Designing a minibinder against a restriction endonuclease subunit

The target was restriction endonuclease subunit S from Bacteroidales, possibly a single domain of it.

Target sequence: MKSDWKHSGVPFYRAREIAKLSIYGLVDNELYISEEHYNSLKEKFPVPKASDIMISAVGTIGKCYIVKESDKFYYKDASVLCLCNDYQINTKYIYHIMRSEYMLKQMYDNSKGTTVDTITIEKAKQYILPLPPLAEQQRIVAKIEETFSIFDGIQNSLEA

Starting binder sequence: DDDDEFELRAAAYAKRQGYSAYIERDPDDPNVLRVYDEDGNVVLRFVRLSSGKGLRIRDPDDQ

Predicted complex (target, then binder):
């Protein structure tokens, strides 16, 4: 029986797990793959790396998770998007702008006409992100996080 | 087409935020638009997430 990857191993994330990580900062994993399977995937495909942003793309769309240095996982590419940050762009700025009303509107406009909200890779590649100079990115992040800190005990959310 | 839509959406956003309407495609990356102030400084960029060189959505088919 080939089910040992369900007991332990490398987490395998779907949109559900990404959404939970986004909201709660942690998740009770239901799916795992073996170390051997993960290494096989890594040889063939890029794996998520630190400062990438994972985005839920089916169901509860637009939930974002910043990949940490300590993270080791694979993901279901049909239901999770990976936003790669190869520039020296402020990752926290990208995280907050992706959750903004401006970006969420782009995501929901693209999911129109489906029973379940969905973002395809093809549509996501057309999303437009405003990128101010680095100093302004830092000021924006600081202001958002100051505001979030004030509301932390009340709502624990940031409006996009 | 997608390039016209990119320019139109970028221009609309810039106008709503009070930026100059002068926008130019980055000569080195067709997925980047630059917004200039009156002095010719770039004050904002718009990035389309299909850029192969920086901020992009990973697409297994591009590998």
């Amino acid at each position: 029986m080939k089910s040992d990857w369900k007991h332990s191993g490398v987490p395998f994330y779907r949109a559900r797990e990404i959404a939970k990580l986004s909201i709660y900062g942690l998740v009770d994993n239901e799916l795992y793959i073996s170390e051997e399977h993960y290494n096989s995937l890594k040889e063939k495909f890029p794996v998520p790396k630190a400062s990438d942003i994972m985005i839920s793309a089916v169901g509860t769309i637009g939930k974002c998770y910043i990949v940490k240095e300590s993270d080791k996982f694979y993901y279901k590419d049909a239901s999770v998007l990976c936003l790669c940050n190869d520039y020296q762009i402020n990752t926290k700025y990208i995280y907050h702008i992706m959750r903004s009303e401006y970006m969420l509107k782009q995501m929901y406009d693209n999911s129109k006409g489906t029973t379940v909200d969905t973002i395809t890779i093809e549509k996501a590649k057309q999303y437009i992100l405003p990128l101010p100079p680095l100093a302004e990115q830092q000021r924006i992040v600081a202001k958002i996080e100051e505001t979030f800190s004030i509301f932390d005990g009340i709502q624990n959310s940031l409006e996009a | 087409d997608d390039d016209d839509e990119f320019e139109l959406r970028a221009a609309a956003y810039a106008k709503r935020q009070g930026y100059s309407a002068y926008i130019e495609r980055d000569p080195d990356d067709p997925n980047v638009l630059r917004v200039y102030d009156e002095d010719g400084n770039v004050v904002l960029r718009f990035v389309r997430l299909s850029s192969g060189k920086g901020l992009r959505i990973r697409d297994p088919d591009d590998q």

All structures and binding outcomes here were predicted by computer, and none was measured in an experiment.

The first candidate combined three binder changes, D29S, L49W and P60I, and was predicted to destabilize the complex, so the starting design stayed. In a binder loop, Leu49 had rested against the target's Leu83, Lys125 and Tyr127. Tryptophan reached further, to Ile55, Met98 and Met103, but the backbone hydrogen bonds from binder positions 49 and 50 to the target's Lys125 disappeared. The binder's Ile60 met the target's Phe45, and its Ser29 only grazed Tyr87. The bulky ring may have displaced the loop, though it was not tested alone.

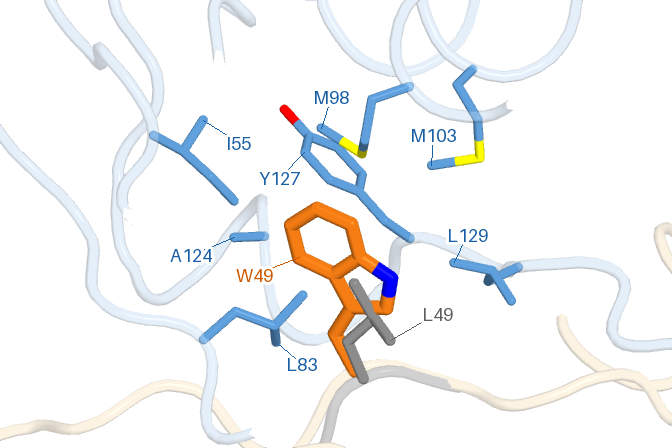
L49W with the target's Leu83, Met98, Met103 and Tyr127; close-ups show the old side chain in gray, the new one in orange and target residues in blue. Only one of the repeated predictions is pictured each time, with dashes for its possible hydrogen bonds; a bond that most other predictions lack is treated as absent in the text.

S50Q raised the predicted affinity and became the best design so far. The binder's Ser50 had touched only Lys125 of the target. Glutamine kept the backbone pairing with that residue and traded a second hydrogen bond to its backbone for one to the target's Gln126. The longer polar side chain probably suited this pair of polar neighbors.

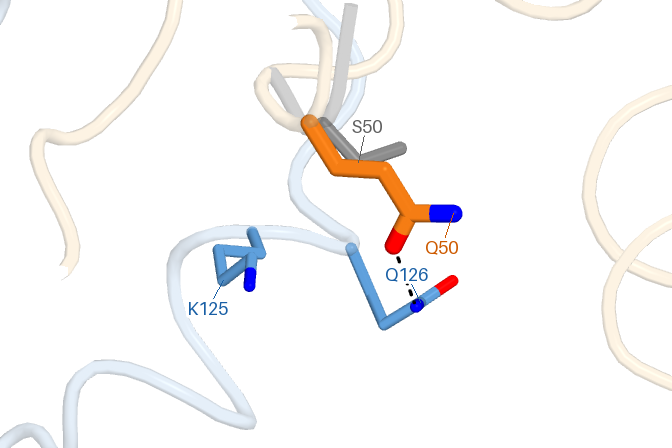
S50Q beside the target's Lys125 and Gln126.

With L49Y, the binder was far less likely to bind, by the model, and the change was dropped. Tyrosine kept leucine's backbone bonds and its contacts with the target's Leu83, Tyr127 and Leu129, while also reaching Met98 and Met103. Extra contacts did not explain such a loss. A rigid ring with a polar hydroxyl may simply have fitted this hydrophobic pocket poorly.

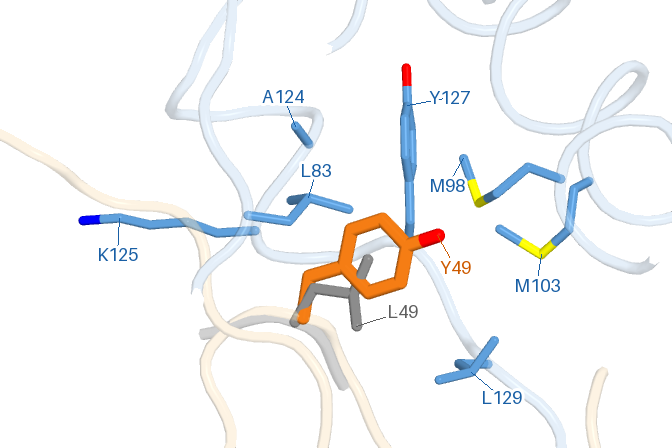
L49Y among the target's Leu83, Met98, Met103, Tyr127 and Leu129.

L44Y was expected to hurt and was not kept. On the binder's third strand, both leucine and tyrosine lay against the target's Pro130, Leu131 and Pro132. Leucine is a natural match for such a nonpolar surface, but the unchanged contacts left the penalty unexplained.

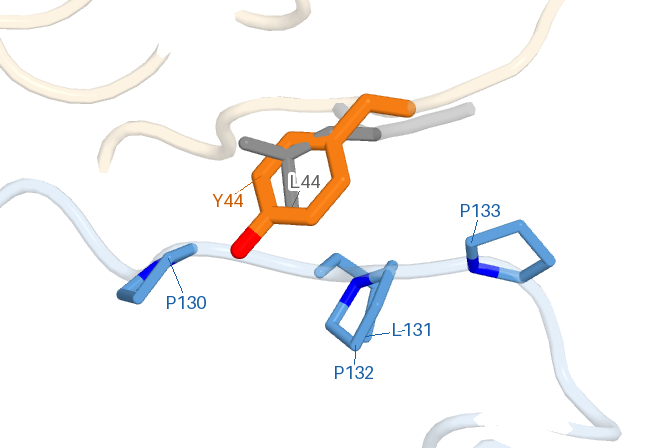
L44Y next to the target's Pro130, Leu131 and Pro132.

P60L left the predicted affinity about the same, so the best design so far stood. Pro60, in the binder's tail, had only brushed the target's Phe45, Asp77 and Ile121. Leucine made firmer contact with the first two, and the binder's Arg58 gained a salt bridge to the target's Asp52, without any net benefit.

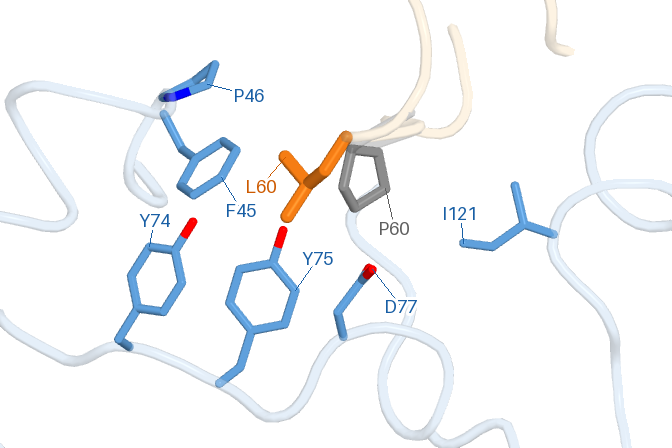
P60L near the target's Phe45, Asp77 and Ile121.

P60N was predicted neither to stabilize nor to destabilize the complex appreciably, and was set aside. Asparagine replaced proline's glancing contacts by leaning on the target's Phe45 and hydrogen bonding to its Tyr74. Since polar and nonpolar replacements fared alike, this position seemed fairly tolerant.

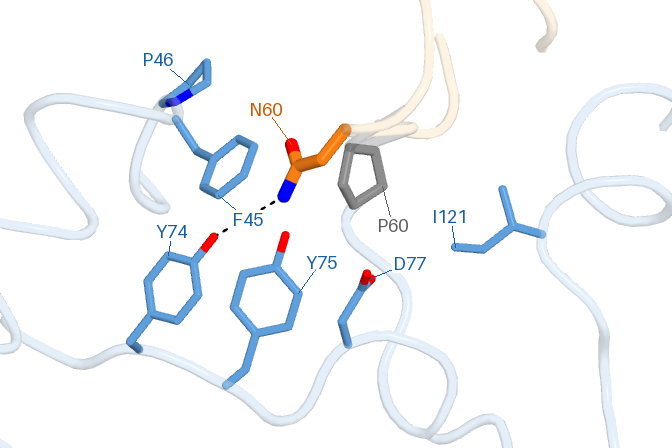
P60N near the target's Phe45 and Tyr74.

Predicted affinity fell with I57L, which was not adopted. On the binder's fourth strand, Ile57 had sat against the target's Leu83, Ala124 and Lys125. Leucine added Leu81 and Ile121, while the binder's Arg48 lost touch with the target's Gln126. Isoleucine branches close to the backbone and favors strands, so its shape may have mattered more than leucine's reach.

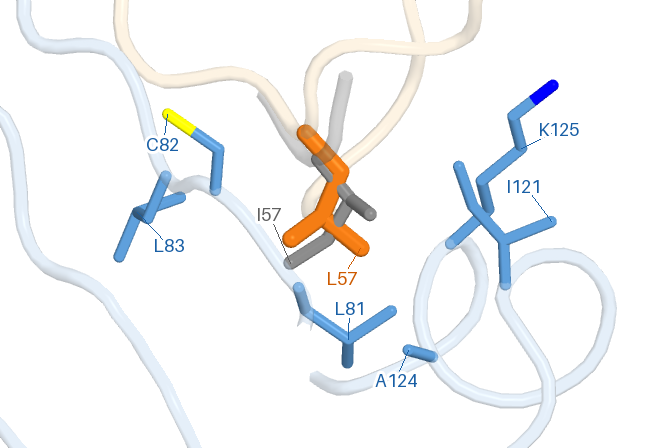
I57L with the target's Leu81, Leu83, Ile121, Ala124 and Lys125.

Together, V43M, D59L and P60R were predicted to destabilize the complex greatly and were discarded. The binder's Asp59 had touched the target's Ile121 and formed a salt bridge with its Lys125. Leucine could not pair with that charge and lay by the target's Leu131 instead. The binder's Asp62 also lost its bridge to Lys125, its Arg60 found no steady partner, and position 43 remained peripheral. Making the acidic tail more positive may have loosened it from the lysine.

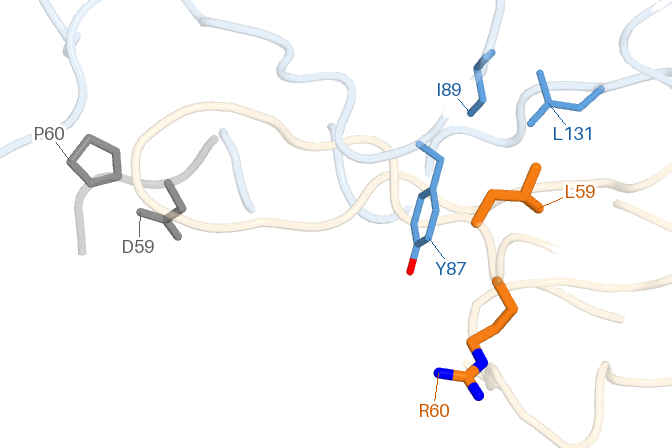
D59L and P60R with the target's Tyr87, Ile89 and Leu131, the old binder overlaid on the new pose.

The next candidate carried R9V, Q50R and I57V and was less likely to bind, by the model, so it was passed over. In the binder's first helix, Val9 retained arginine's contact with the target's Ile128 but could not hydrogen bond to Gln106. The binder's Arg50 gave up the bond to the target's Gln126, while its Val57 kept isoleucine's partners. Either lost bond, or the smaller side chain at 57, could have contributed.

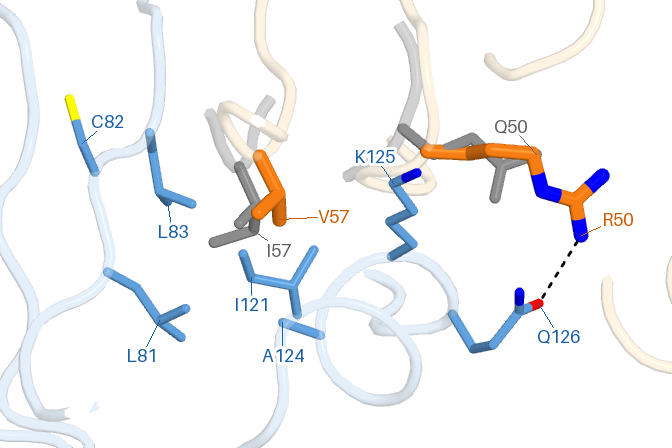
I57V and Q50R with the target's Leu83, Ala124, Lys125 and Gln126.

Y13V, R48L and G54Y gave a much lower predicted affinity and were not carried forward. The binder's Tyr13 had covered the target's Tyr102 and Pro130, and the shorter valine held neither. The binder's Leu48 kept arginine's contact with the target's Gln126 and added Ile128. Position 54, formerly a glycine near the target's Cys84 to Tyr87, now met its Pro46, suggesting a rearranged loop. No single change could be blamed.

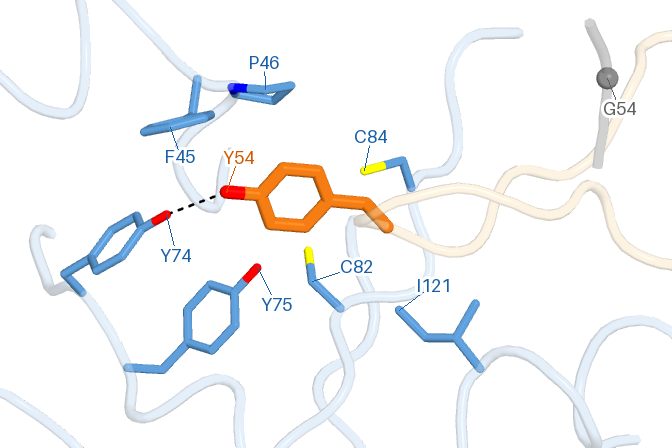
G54Y with the target's Phe45, Pro46 and Cys84, the old binder overlaid on the new pose.

F6M, V47A and L55R were expected to hurt badly and were rejected. The binder's Leu55 had nestled among the target's Leu83, Asn85, Ile94 and Leu129. Arginine lay instead by Leu41, Phe45 and Tyr74, the binder shifted, and its Arg56 lost the backbone pairing with the target's Cys84. The binder's Met6 and Ala47 kept their predecessors' partners. A charge in a largely hydrophobic pocket was the likeliest cause.

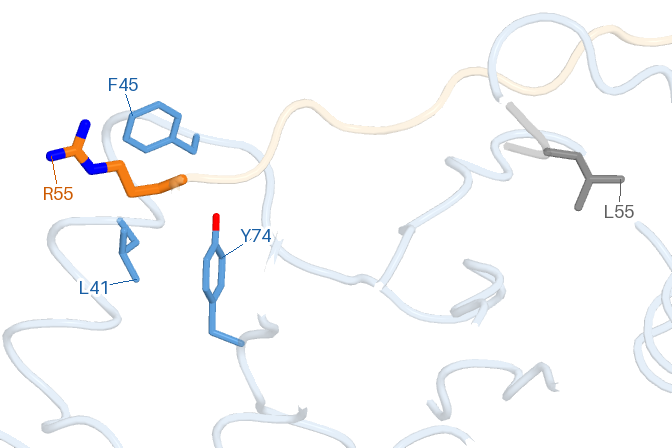
L55R with the target's Leu41, Phe45 and Tyr74, the old binder overlaid on the new pose.

With Y13F, L44Y and K53R, the binder was about as likely to bind as before, by the model, and the best design so far remained. Its Phe13 lost tyrosine's contacts, and its Tyr44 touched the target's Pro130 and Pro132 but no longer Leu131. Arg53 of the binder reached Leu131, whereas lysine had only skimmed the target's Tyr87. Since L44Y alone was unfavorable, the other changes may have compensated.

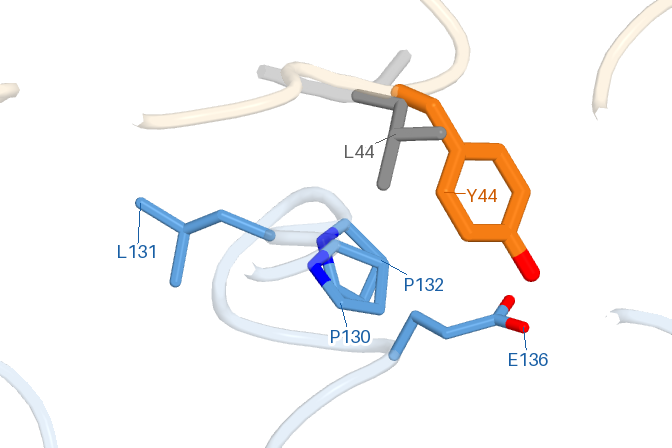
L44Y with the target's Pro130, Leu131 and Pro132.

A10S, G52R and D61F were predicted to stabilize the complex, and all three entered the best design so far. None of the old residues had steady target contacts. The binder's Ser10 now grazed the target's Ile128, its Arg52 grazed Asp86, and its Phe61 still had no partner. Elsewhere, the binder's Gln50 bonded to the backbone of the target's Lys125, its Ile57 traded Lys125 for Leu81, and its Arg58 paired with Asp52. The benefit may therefore have been indirect.

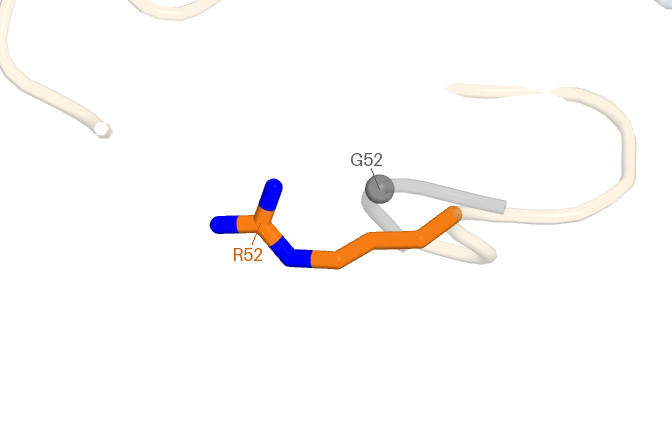
G52R, with no target residue near enough to be drawn.

F46W lowered the predicted affinity sharply and was dropped. On the binder's third strand, Phe46 had lain over the target's Ile128 and Pro130. Tryptophan added Tyr102 and Leu129, but the binder's Tyr13 lost Pro130 and its Gln50 lost a bond to the backbone of the target's Lys125. The larger ring probably crowded a patch that phenylalanine already filled.

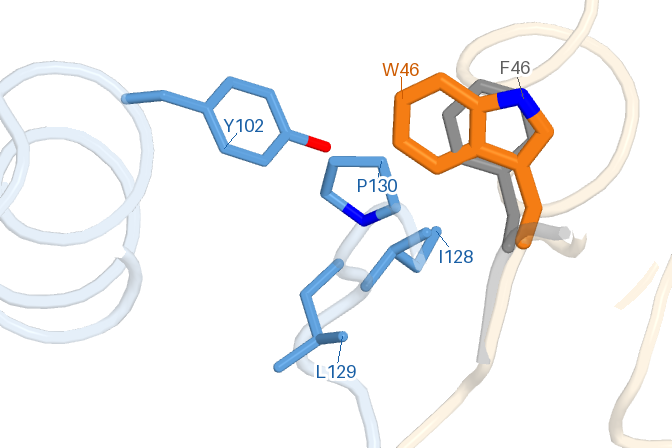
F46W against the target's Tyr102, Ile128, Leu129 and Pro130.

L55T made the binder much less likely to bind, by the model, so leucine stayed. Threonine abandoned the pocket lined by the target's Leu83, Ile89, Ile94 and Leu129 and touched only Phe45. The binder moved, and its Leu49 lost a backbone bond to the target's Lys125. This single change supported the inference that Leu55 was a hydrophobic anchor, which neither a small polar residue nor a charged one could replace.

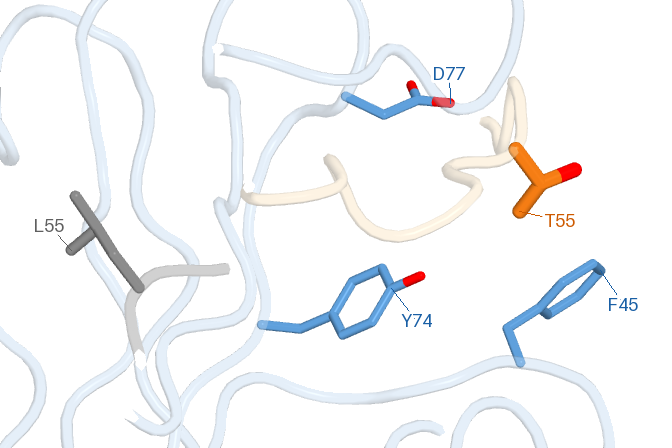
L55T with the target's Phe45, Tyr74 and Asp77, the old binder overlaid on the new pose.

G54K, P60A and D62E were expected to help and were adopted into the best design so far. The binder's Pro60 had touched the target's Asp77, whereas Ala60 also settled against Tyr74 and Tyr75 and made a backbone hydrogen bond to Tyr74. Alanine has the backbone NH that proline lacks, and its small size may have let the tail lie closer. The binder's Glu62 preserved the salt bridge to the target's Lys125, although its Asp59 no longer made one. Lys54 of the binder lost glycine's bond to the target's Asp86, while its Arg52 gained one to Tyr87. The credit could not be divided among the three.

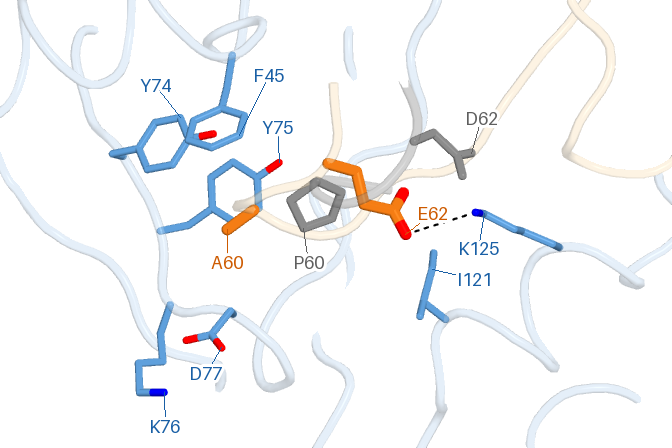
P60A and D62E with the target's Tyr74, Tyr75, Asp77 and Lys125, the old binder overlaid on the new pose.

Y13W, R48I and A60Q were predicted to destabilize the complex severely and were not retained. The binder's Trp13 still met the target's Tyr102 and Pro130, and its Ile48 still met Gln126. Its Gln60, however, lost all of alanine's contacts, and the binder changed position. The tail may have needed a small residue in its new arrangement, though the other changes could also have mattered.

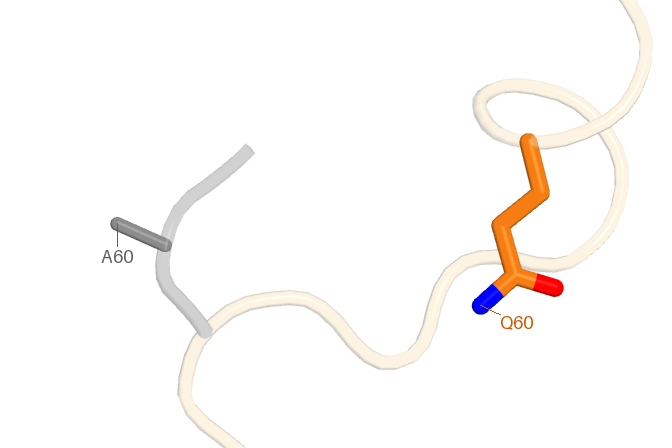
A60Q, with the old binder overlaid on the new pose and no target residue near enough to be drawn.

Predicted affinity was far lower with R9S, R48L and A60V, and they were discarded. The original residues had touched the target's Ile128, Gln126 and the loop around Tyr74, respectively. The model could not place this candidate reliably, so no new contacts could explain the result.

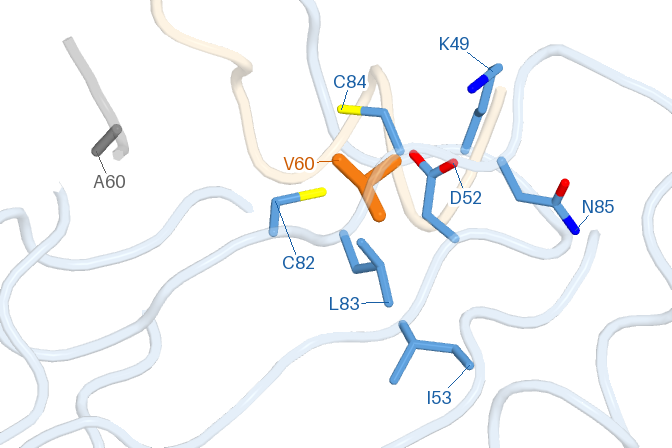
A60V, with the variant overlaid on the earlier design's pose and the target's Asp52, Cys82 and Cys84 among the residues drawn.

V43I, L49V and R56A were expected to hurt greatly, leaving the best design so far unchanged. The binder's Val49 still reached the target's Leu83 and Leu129 but no longer rested on Tyr127. Its Ala56 lost arginine's contact and backbone pairing with the target's Cys84, while position 43 stayed marginal. The binder shifted, perhaps because two neighboring holds weakened at once.

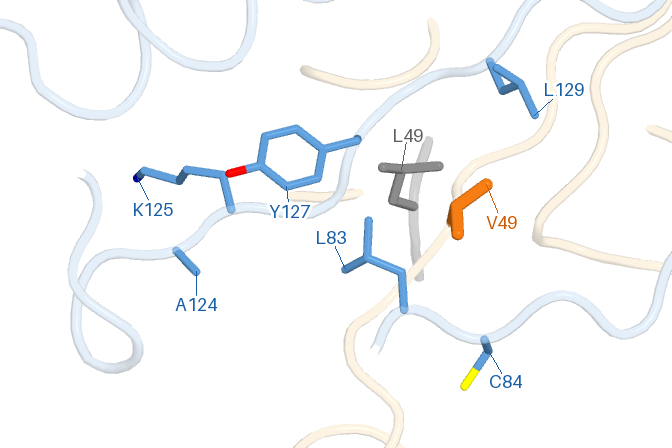
L49V with the target's Leu83, Tyr127 and Leu129.

The best design overall carried A10S, S50Q, G52R, G54K, P60A, D61F and D62E. Its predicted affinity was far higher than that of the start, and its interface was modelled with confidence.

Final binder sequence: DDDDEFELRSAAYAKRQGYSAYIERDPDDPNVLRVYDEDGNVVLRFVRLQSRKKLRIRDAFEQ

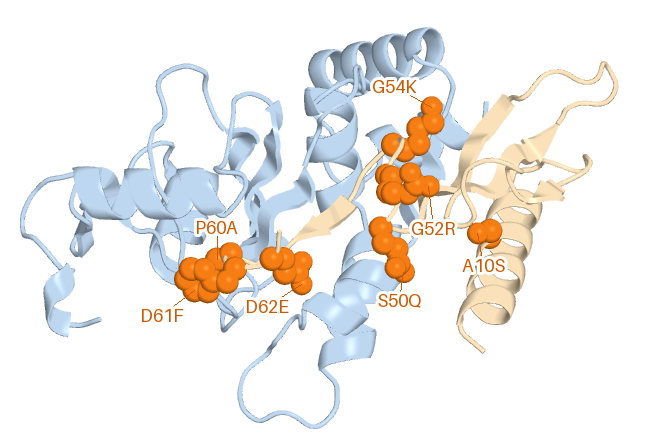
The final complex, with the target in pale blue, the binder in pale orange and the side chains that differ from the start as orange spheres.

The predictions favored a binder that paired its backbone with two target strands, through its Arg45, Val47 and Leu49 along the target's Tyr127 to Leu131, and through its Arg56 and Arg58 along Cys82 to Cys84. Between these, the hydrophobic surface around the target's Leu83 favored leucine at binder positions 49 and 55 and isoleucine at 57. The patch around the target's Pro130 favored the binder's Phe46 and Leu44, with Tyr13 alongside.

At the edges, the predictions favored glutamine at binder position 50 and an acidic residue at 62, both beside the target's Lys125. The best design had a small residue at 60 against the target's Tyr74 and Tyr75, and its Phe61 came to rest on Leu41 and Phe45, though neither choice was tested alone. The predictions argued against larger rings at binder positions 46 and 49, polar or charged residues at 55, and probably a more positive tail. Touching more target residues was no benefit in itself where a side chain already fitted.